# Reshaping a helical minibinder against a phage structural protein

A phenylalanine on a strand of structural protein 3, from Pseudomonas phage PAJU2, lay in the middle of our target site, offering both an aromatic ring to pack against and a backbone to hydrogen bond with. Every structure and binding effect described here was computed rather than measured.

The target sequence: AKNNVVKAQGTDLYFIDPDTHVVMNAGCITSLSGIDTSIDQIETTCLNETARSYVAGLATPGTATFSINTNPQDPVHIRLLELKNAGVSLDWAVGWSDGTSAPTAVLDSSGEYDFDVPADRSWLLFEGYMNSFSFEFAQNAVVTSSIGIQVSGEPVLIPKSTS

The starting binder, 82 residues long: DDDDDEEELDRLFAEFFEALKEFNEAINNMRKISASEFLDVLRDLMDAIRKLLSSPGISSEQWNNLDAFLDFLERIEEAMSQ

Structure prediction before any mutation:
Amino acid sequence: AKNNVVKAQGTDLYFIDPDTHVVMNAGCITSLSGIDTSIDQIETTCLNETARSYVAGLATPGTATFSINTNPQDPVHIRLLELKNAGVSLDWAVGWSDGTSAPTAVLDSSGEYDFDVPADRSWLLFEGYMNSFSFEFAQNAVVTSSIGIQVSGEPVLIPKSTS
Amino acid sequence: DDDDDEEELDRLFAEFFEALKEFNEAINNMRKISASEFLDVLRDLMDAIRKLLSSPGISSEQWNNLDAFLDFLERIEEAMSQ
């Protein structure tokens, strides 16, 4: 059996709050599905090869699903439910486990807030709206969240640029 | 009598999982249901958790995690009640 090369520990899902323009951390990703990982390079390749493969897979229309450990004391989960209910399209960033830096939001030349991502981490950027959100009681003791995002447009993969 | 505690716990968890299923459905249909309907489903889940928290059969780990989840749900109820 093959392991998914996306490590649960140290991989984070971020979004830009459309009202405050603050980057929020939705949580540490425990699993990721709905992104096509059919390329053979996930287990054997450099980031540039992996980056190209993930972009190709995510270009397929559909839902990316993220499983996230829930921190019940983190107010981000109430905000996520509000944004899901509003049906708004958000900017999302996945930060890979090859770094720990958080992104920021900056005003771009077209007057829209976009992610400014650190070069010491690999990133997958995409737009989309939440089309599902559920809580699960895993292992009879742990509450987790499952977030489905309908991806729109072309995702962008930005490989870590320093070693 | 302690003889039936395990059977009662199984029944309470079954009620909890059914309430959780209904709550997840309500979350995913929030645009199609009223706030009152959503709050009813939320409160049913909270009640199911309270029954589990009162059960002598649950473990300390289960108790702590369910109590934290209940606290989160109470925050949602407060936010939705305006």

That target residue was Phe135. The binder's first helix ran along its strand, reaching from the target's Phe137 loop to the target helix bearing Leu81 and Asn85. The binder's third helix faced target Pro72, Ile78 and Ala141. Each variant was made from the running best, initially this design.

## 1. N24L/R75Y

For N24L/R75Y, the predicted outcome was a large loss of affinity. Binder Asn24, in the first helix, had hydrogen bonded to the target backbone at Phe135, and binder Arg75, in the third, at Pro72. The variant could not be placed reliably, leaving its contacts unknown. Leucine's side chain cannot hydrogen bond, but either mutation could have been responsible.

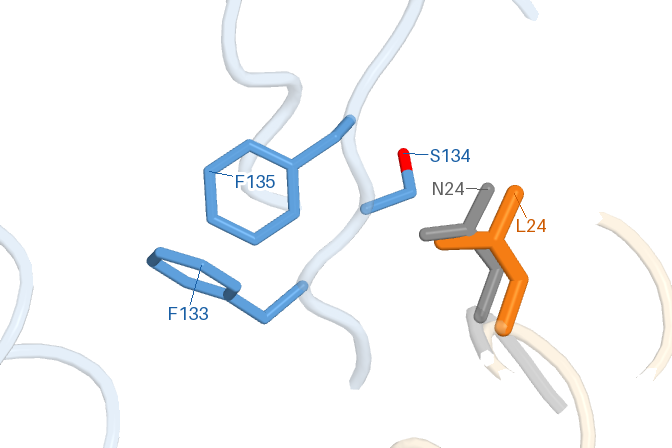
N24L beside target Phe133, Ser134 and Phe135, with the old side chain gray, the new one orange and target residues blue. The close-ups each come from a single predicted structure, whose polar contacts are dashed; some don't hold up in repeat predictions, and the text doesn't count them.

## 2. F17Y

If F17Y was made, the binder was expected to bind about equally well. Either ring at this first-helix position rested against target Phe137, so the added hydroxyl apparently offered little. The starting design remained the running best.

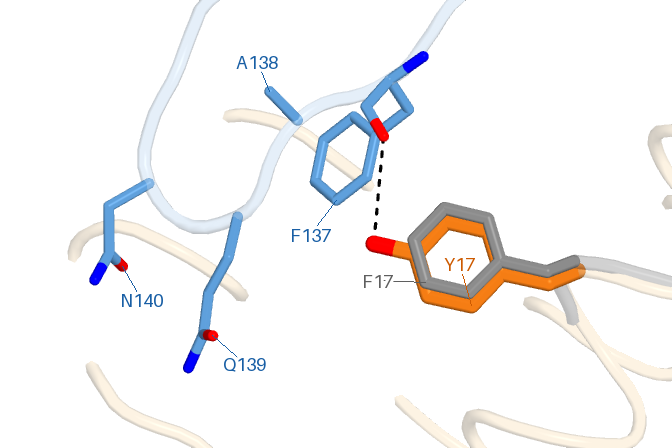
F17Y near target Phe137, Ala138 and Gln139.

## 3. F17Q/R75L

F17Q/R75L, compared with the running best, produced tighter predicted binding. Binder Gln17 only grazed target Phe137, while binder Leu75 gave up arginine's hydrogen bond to target Pro72 but stayed against Ile78. Binder Leu20 also gained contact with target Glu136, and binder Asp71 bonded to target Gln73.

Leucine plausibly suited its nonpolar neighbor, although neither mutation was tested alone. Both were carried forward.

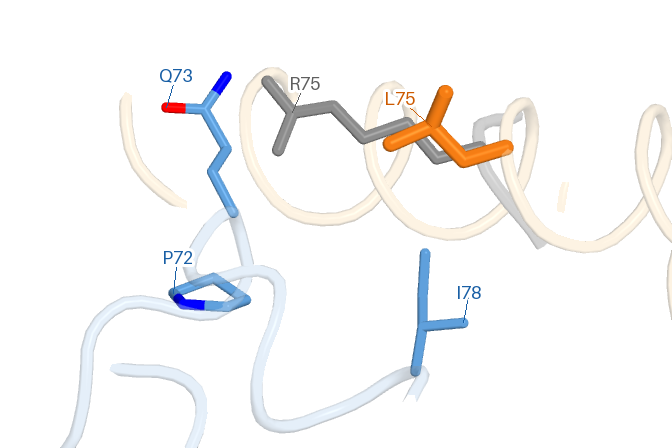
R75L beside target Pro72, Gln73 and Ile78.

## 4. N28D

As for N28D, the binder was predicted to hold the target more loosely. Asn28, in the binder's first helix, had touched target Ser132 and hydrogen bonded to the backbone of Phe133. Aspartate merely brushed target Lys84 and Phe133. It has asparagine's shape but no side-chain donor, which suggests that this strand needed the amide.

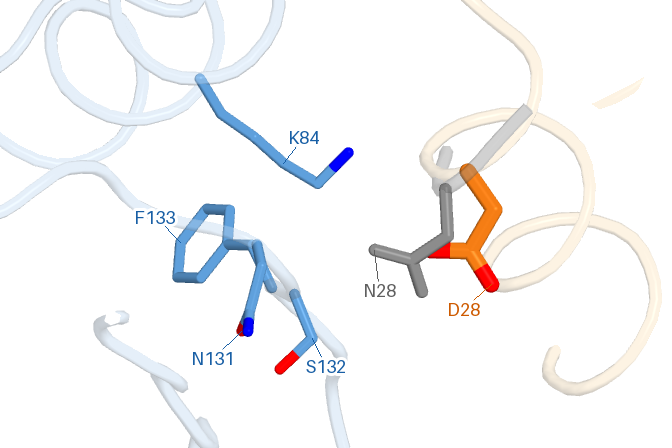
N28D among target Lys84, Ser132 and Phe133.

## 5. R31K

With R31K in place, the binder roughly matched the running best in predicted affinity. Arginine had reached from the first helix to bond with the target backbone at Asn85 and Ala86. Lysine kept the Asn85 bond and lay against that residue, which apparently sufficed. Arginine was retained.

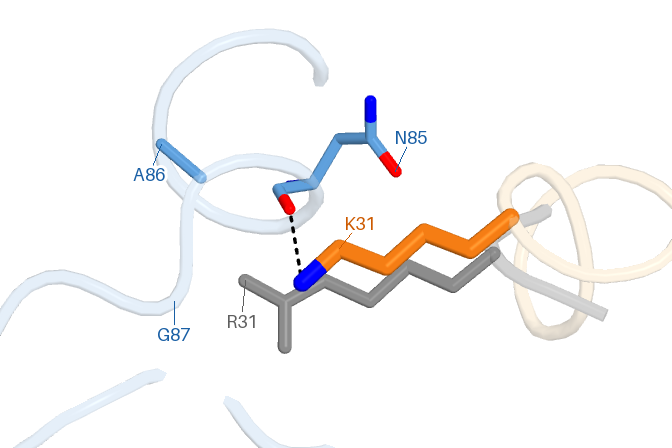
R31K next to target Asn85, Ala86 and Gly87.

## 6. A68Q

For A68Q, the computed result was a loss of affinity. Ala68, in the binder's third helix, had skimmed target Pro72 and Gln73. Glutamine settled against the proline, but binder Phe13 lost target Phe137, and binder Leu20 lost target Phe135 and Glu136. The longer side chain may have shifted how both helices sat.

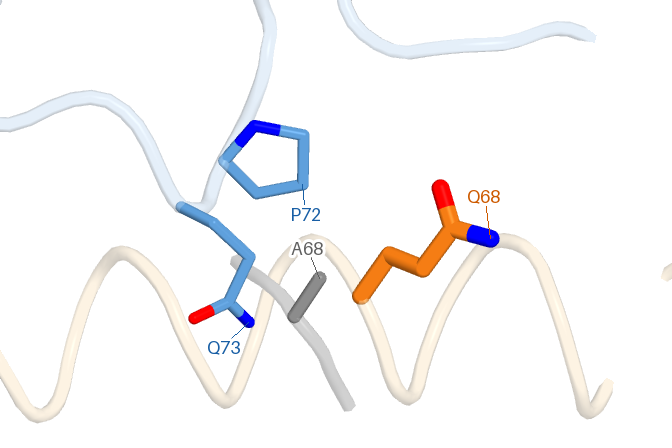
A68Q facing target Pro72 and Gln73.

## 7. Q62M

If Q62M was introduced, modelled binding stayed about the same. Glutamine at this third-helix position had leaned on target Ala141, whereas methionine made only glancing contact with target Phe137 and Asn140. It seemingly found no pocket to fill, and was not kept.

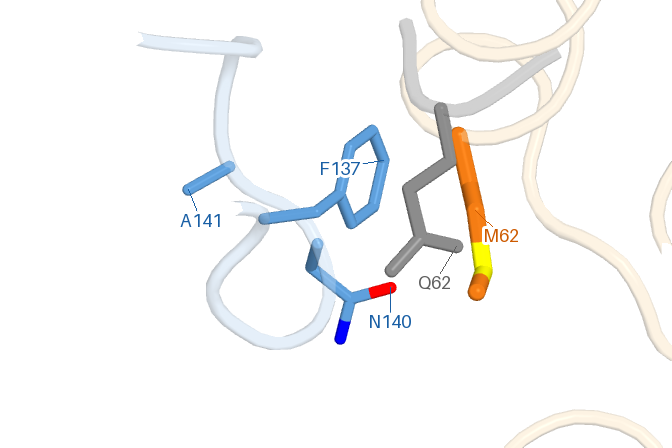
Q62M near target Phe137, Asn140 and Ala141.

## 8. E61I

E61I, set against the running best, produced looser predicted binding. Binder Glu61, also in the third helix, had rested on target Ala141, while isoleucine scarcely reached target Asn140. Binder Phe13 also left target Phe137. A branched hydrocarbon may have been a poor fit beside this polar loop tip.

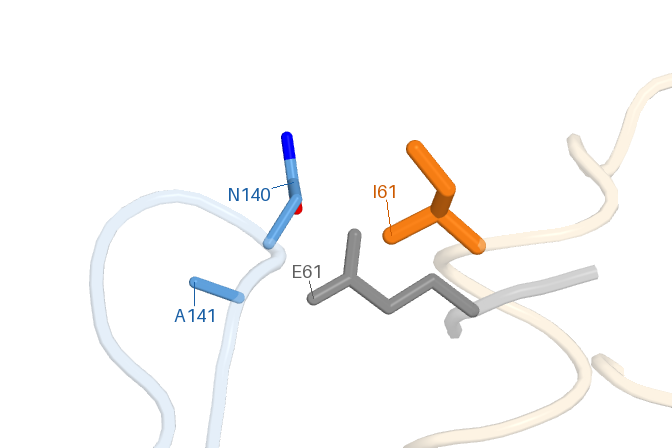
E61I beside target Asn140 and Ala141.

## 9. F69I

As for F69I, the model had the binder gripping more loosely. Phe69, in the binder's third helix, had contacted target Phe135 and Val143. Isoleucine kept Val143 and picked up target Phe137 and Ala141, but lost Phe135, as did binder Leu20. The new loop contacts apparently could not replace the reach to that central ring.

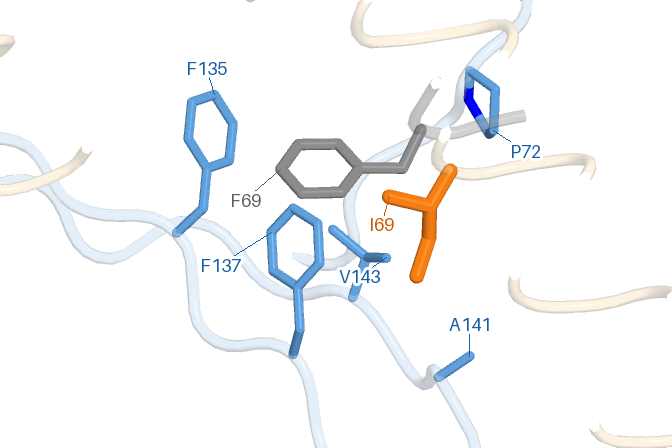
F69I among target Phe135, Phe137, Ala141 and Val143.

## 10. N65A

With N65A in place, predicted binding was about level with the running best. Binder Asn65, in the third helix, had hydrogen bonded to the backbone of target Ala141, and alanine preserved only the packing. This loop bond therefore looked dispensable, although asparagine stayed in the design.

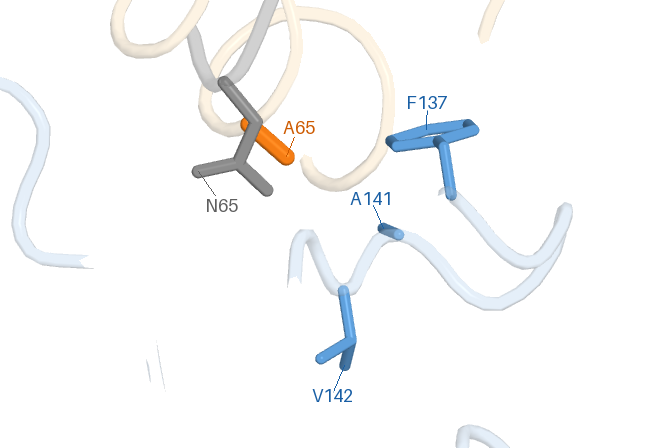
N65A near target Phe137, Ala141 and Val142.

## 11. F72L

For F72L, the prediction was a gain of affinity. Leucine at this third-helix position kept phenylalanine's contacts with target Pro72, His77 and Phe135, while releasing Ile78. Binder Ala68 now settled on target Pro72, and binder Ile76 on target Phe135. A smaller, still hydrophobic side chain may have let its neighbors close in. F72L joined F17Q/R75L in the running best.

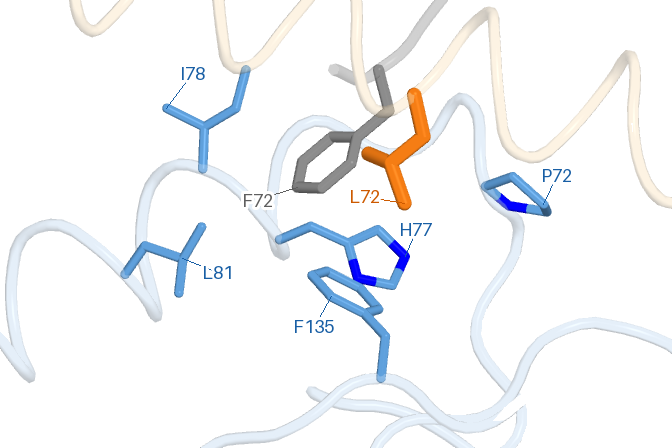
F72L among target Pro72, His77, Ile78 and Phe135.

## 12. A68W

If A68W was made, the binder was expected to bind worse. Tryptophan lay on target Pro72, just as alanine now did, and found no further partner. Farther away, binder Arg31 lost its bond to the backbone of target Asn85. As with glutamine, bulk here may have disturbed the wider fit.

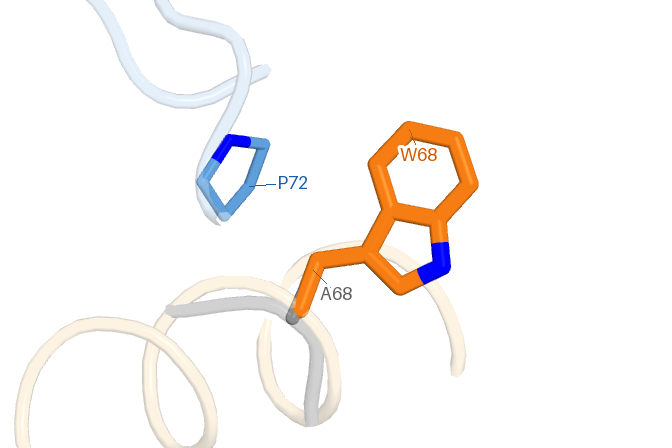
A68W against target Pro72.

## 13. M30N/L72S

M30N/L72S, compared with the running best, gave far looser computed binding. Asn30, in the binder's first helix, kept methionine's contact with target Asn85 and added a hydrogen bond. Binder Ser72 bonded to the backbone of target Pro72 but lost His77 and Phe135.

Both new residues thus gained hydrogen bonds in a much poorer design. Lost hydrophobic packing at position 72 was a plausible cause, though the mutations were not separated.

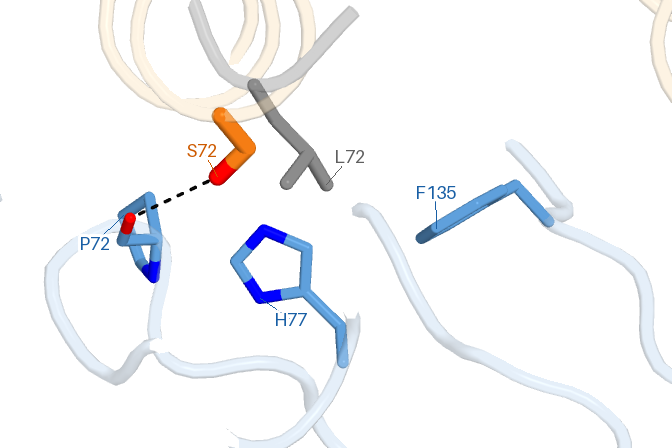
L72S beside target Pro72, His77 and Phe135.

## 14. A68V

As for A68V, the binder was predicted to bind much like the running best. Valine, like alanine, sat against target Pro72. Taken with glutamine and tryptophan, this suggested room for a compact side chain but little more. Alanine stayed.

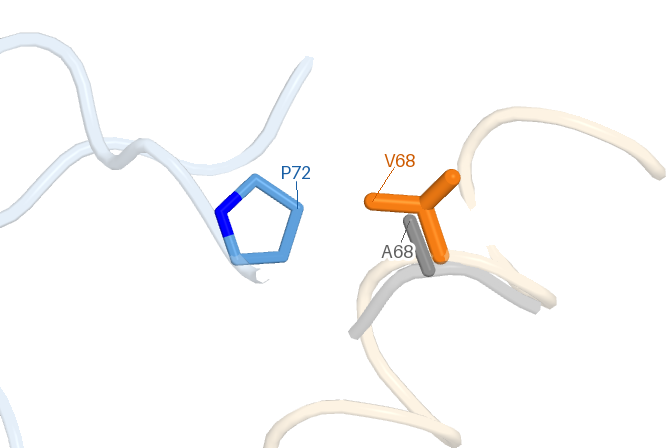
A68V facing target Pro72.

## 15. L66M

With L66M in place, the binder slightly outperformed the running best in predicted affinity. Both side chains reached from the third helix to target Phe137. Binder Phe13 gained target Ala138, while binder Asn65 lost target Val142. Flexible methionine may have fitted the ring better, though the contacts gave no clear explanation. L66M was carried forward.

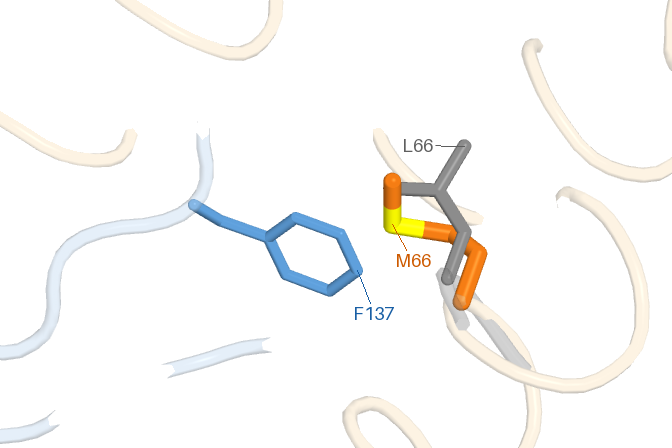
L66M against target Phe137.

## 16. L9Q

For L9Q, the predicted outcome was essentially no change in affinity. Leu9, early in the binder's first helix, had hardly met target Gln139, and glutamine made no lasting contact. The position seemed peripheral, and leucine remained.

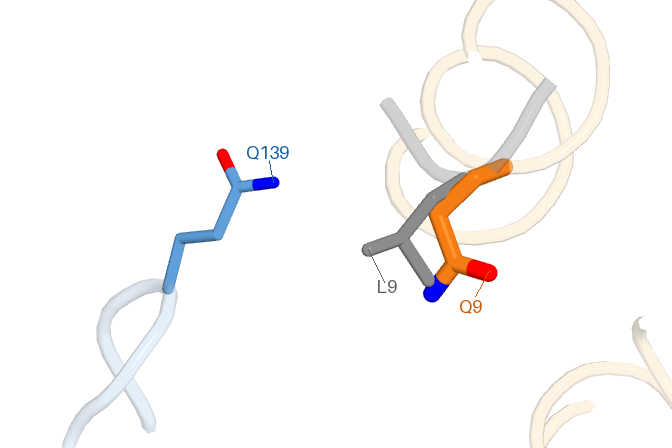
L9Q near target Gln139.

## 17. I76V

If I76V was introduced, modelled binding weakened. Ile76, in the binder's third helix, had bridged target Leu81 and Phe135. Valine, one carbon smaller, touched target Ile78 and Leu81 but no longer Phe135. Binder Arg31 also lost its hold on target Asn85. As with F69I, falling short of the central ring probably mattered.

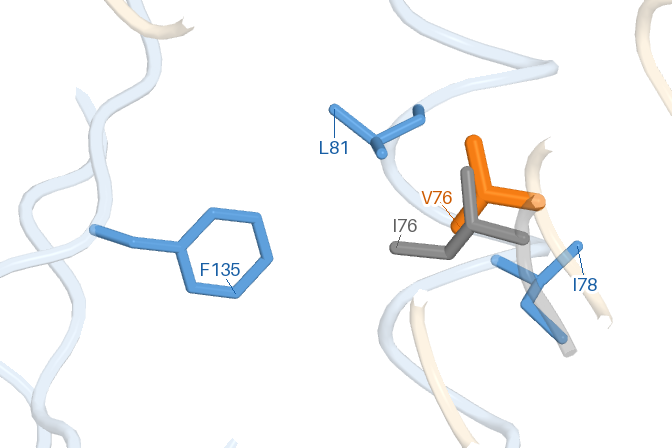
I76V among target Ile78, Leu81 and Phe135.

## 18. D10T/N65F

D10T/N65F, relative to the running best, produced far weaker predicted binding. Asp10, in the binder's first helix, had hydrogen bonded to target Gln139, whereas threonine found no stable partner. Binder Phe65 kept asparagine's contact with target Phe137 and added Pro72 and Val143, while binder Phe13 moved from target Ala138 and Gln139 to Phe137. The lost bond, crowding by the new ring, or both could have been responsible.

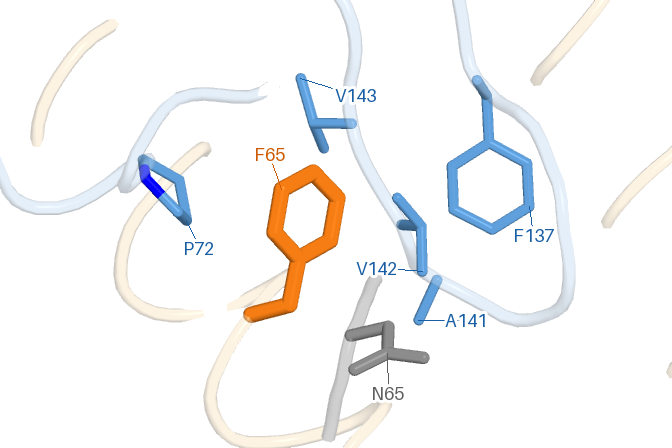
N65F among target Pro72, Phe137 and Val143.

## What this target wanted from a binder

The overall best was variant 15, carrying F17Q/L66M/F72L/R75L. It was predicted to bind far better than the start, with a confidently modelled interface.

Its sequence: DDDDDEEELDRLFAEFQEALKEFNEAINNMRKISASEFLDVLRDLMDAIRKLLSSPGISSEQWNNMDAFLDLLELIEEAMSQ

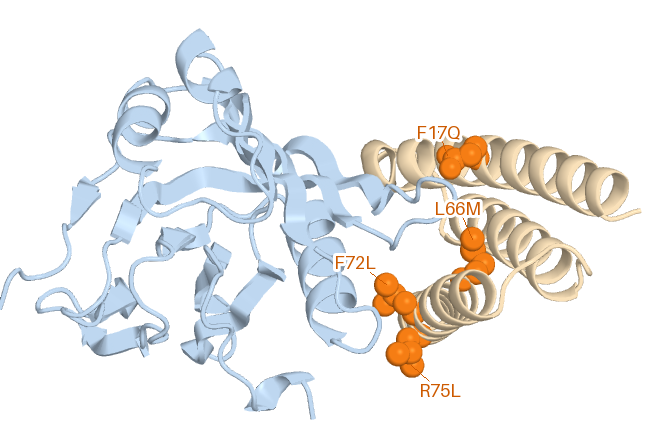
The final complex, with the target pale blue, the binder pale orange and side chains that differ from the start as orange spheres.

Above all, the predictions favored hydrophobic cover for target Phe135, with each binder side chain sized to its place: phenylalanine at 69, leucine at 72 and isoleucine at 76. Binder Leu20, Phe23 and Ile27 completed that cover but were never varied. Against target Phe137, methionine at binder position 66 held a slight edge.

Along the target strand, the predictions favored amides that bonded to its backbone, namely binder Asn28 and, less certainly, Asn24. Either arginine or lysine served at binder position 31, and Gln17 and Leu75 helped as a pair.

They argued against aspartate at binder position 28, isoleucine at 61, long or bulky residues at 68, and shortening 69 or 76. Serine at 72 and phenylalanine at 65 were suspect, though tested only in pairs. In these models, extra contacts elsewhere did not make up for losing a third-helix contact with target Phe135.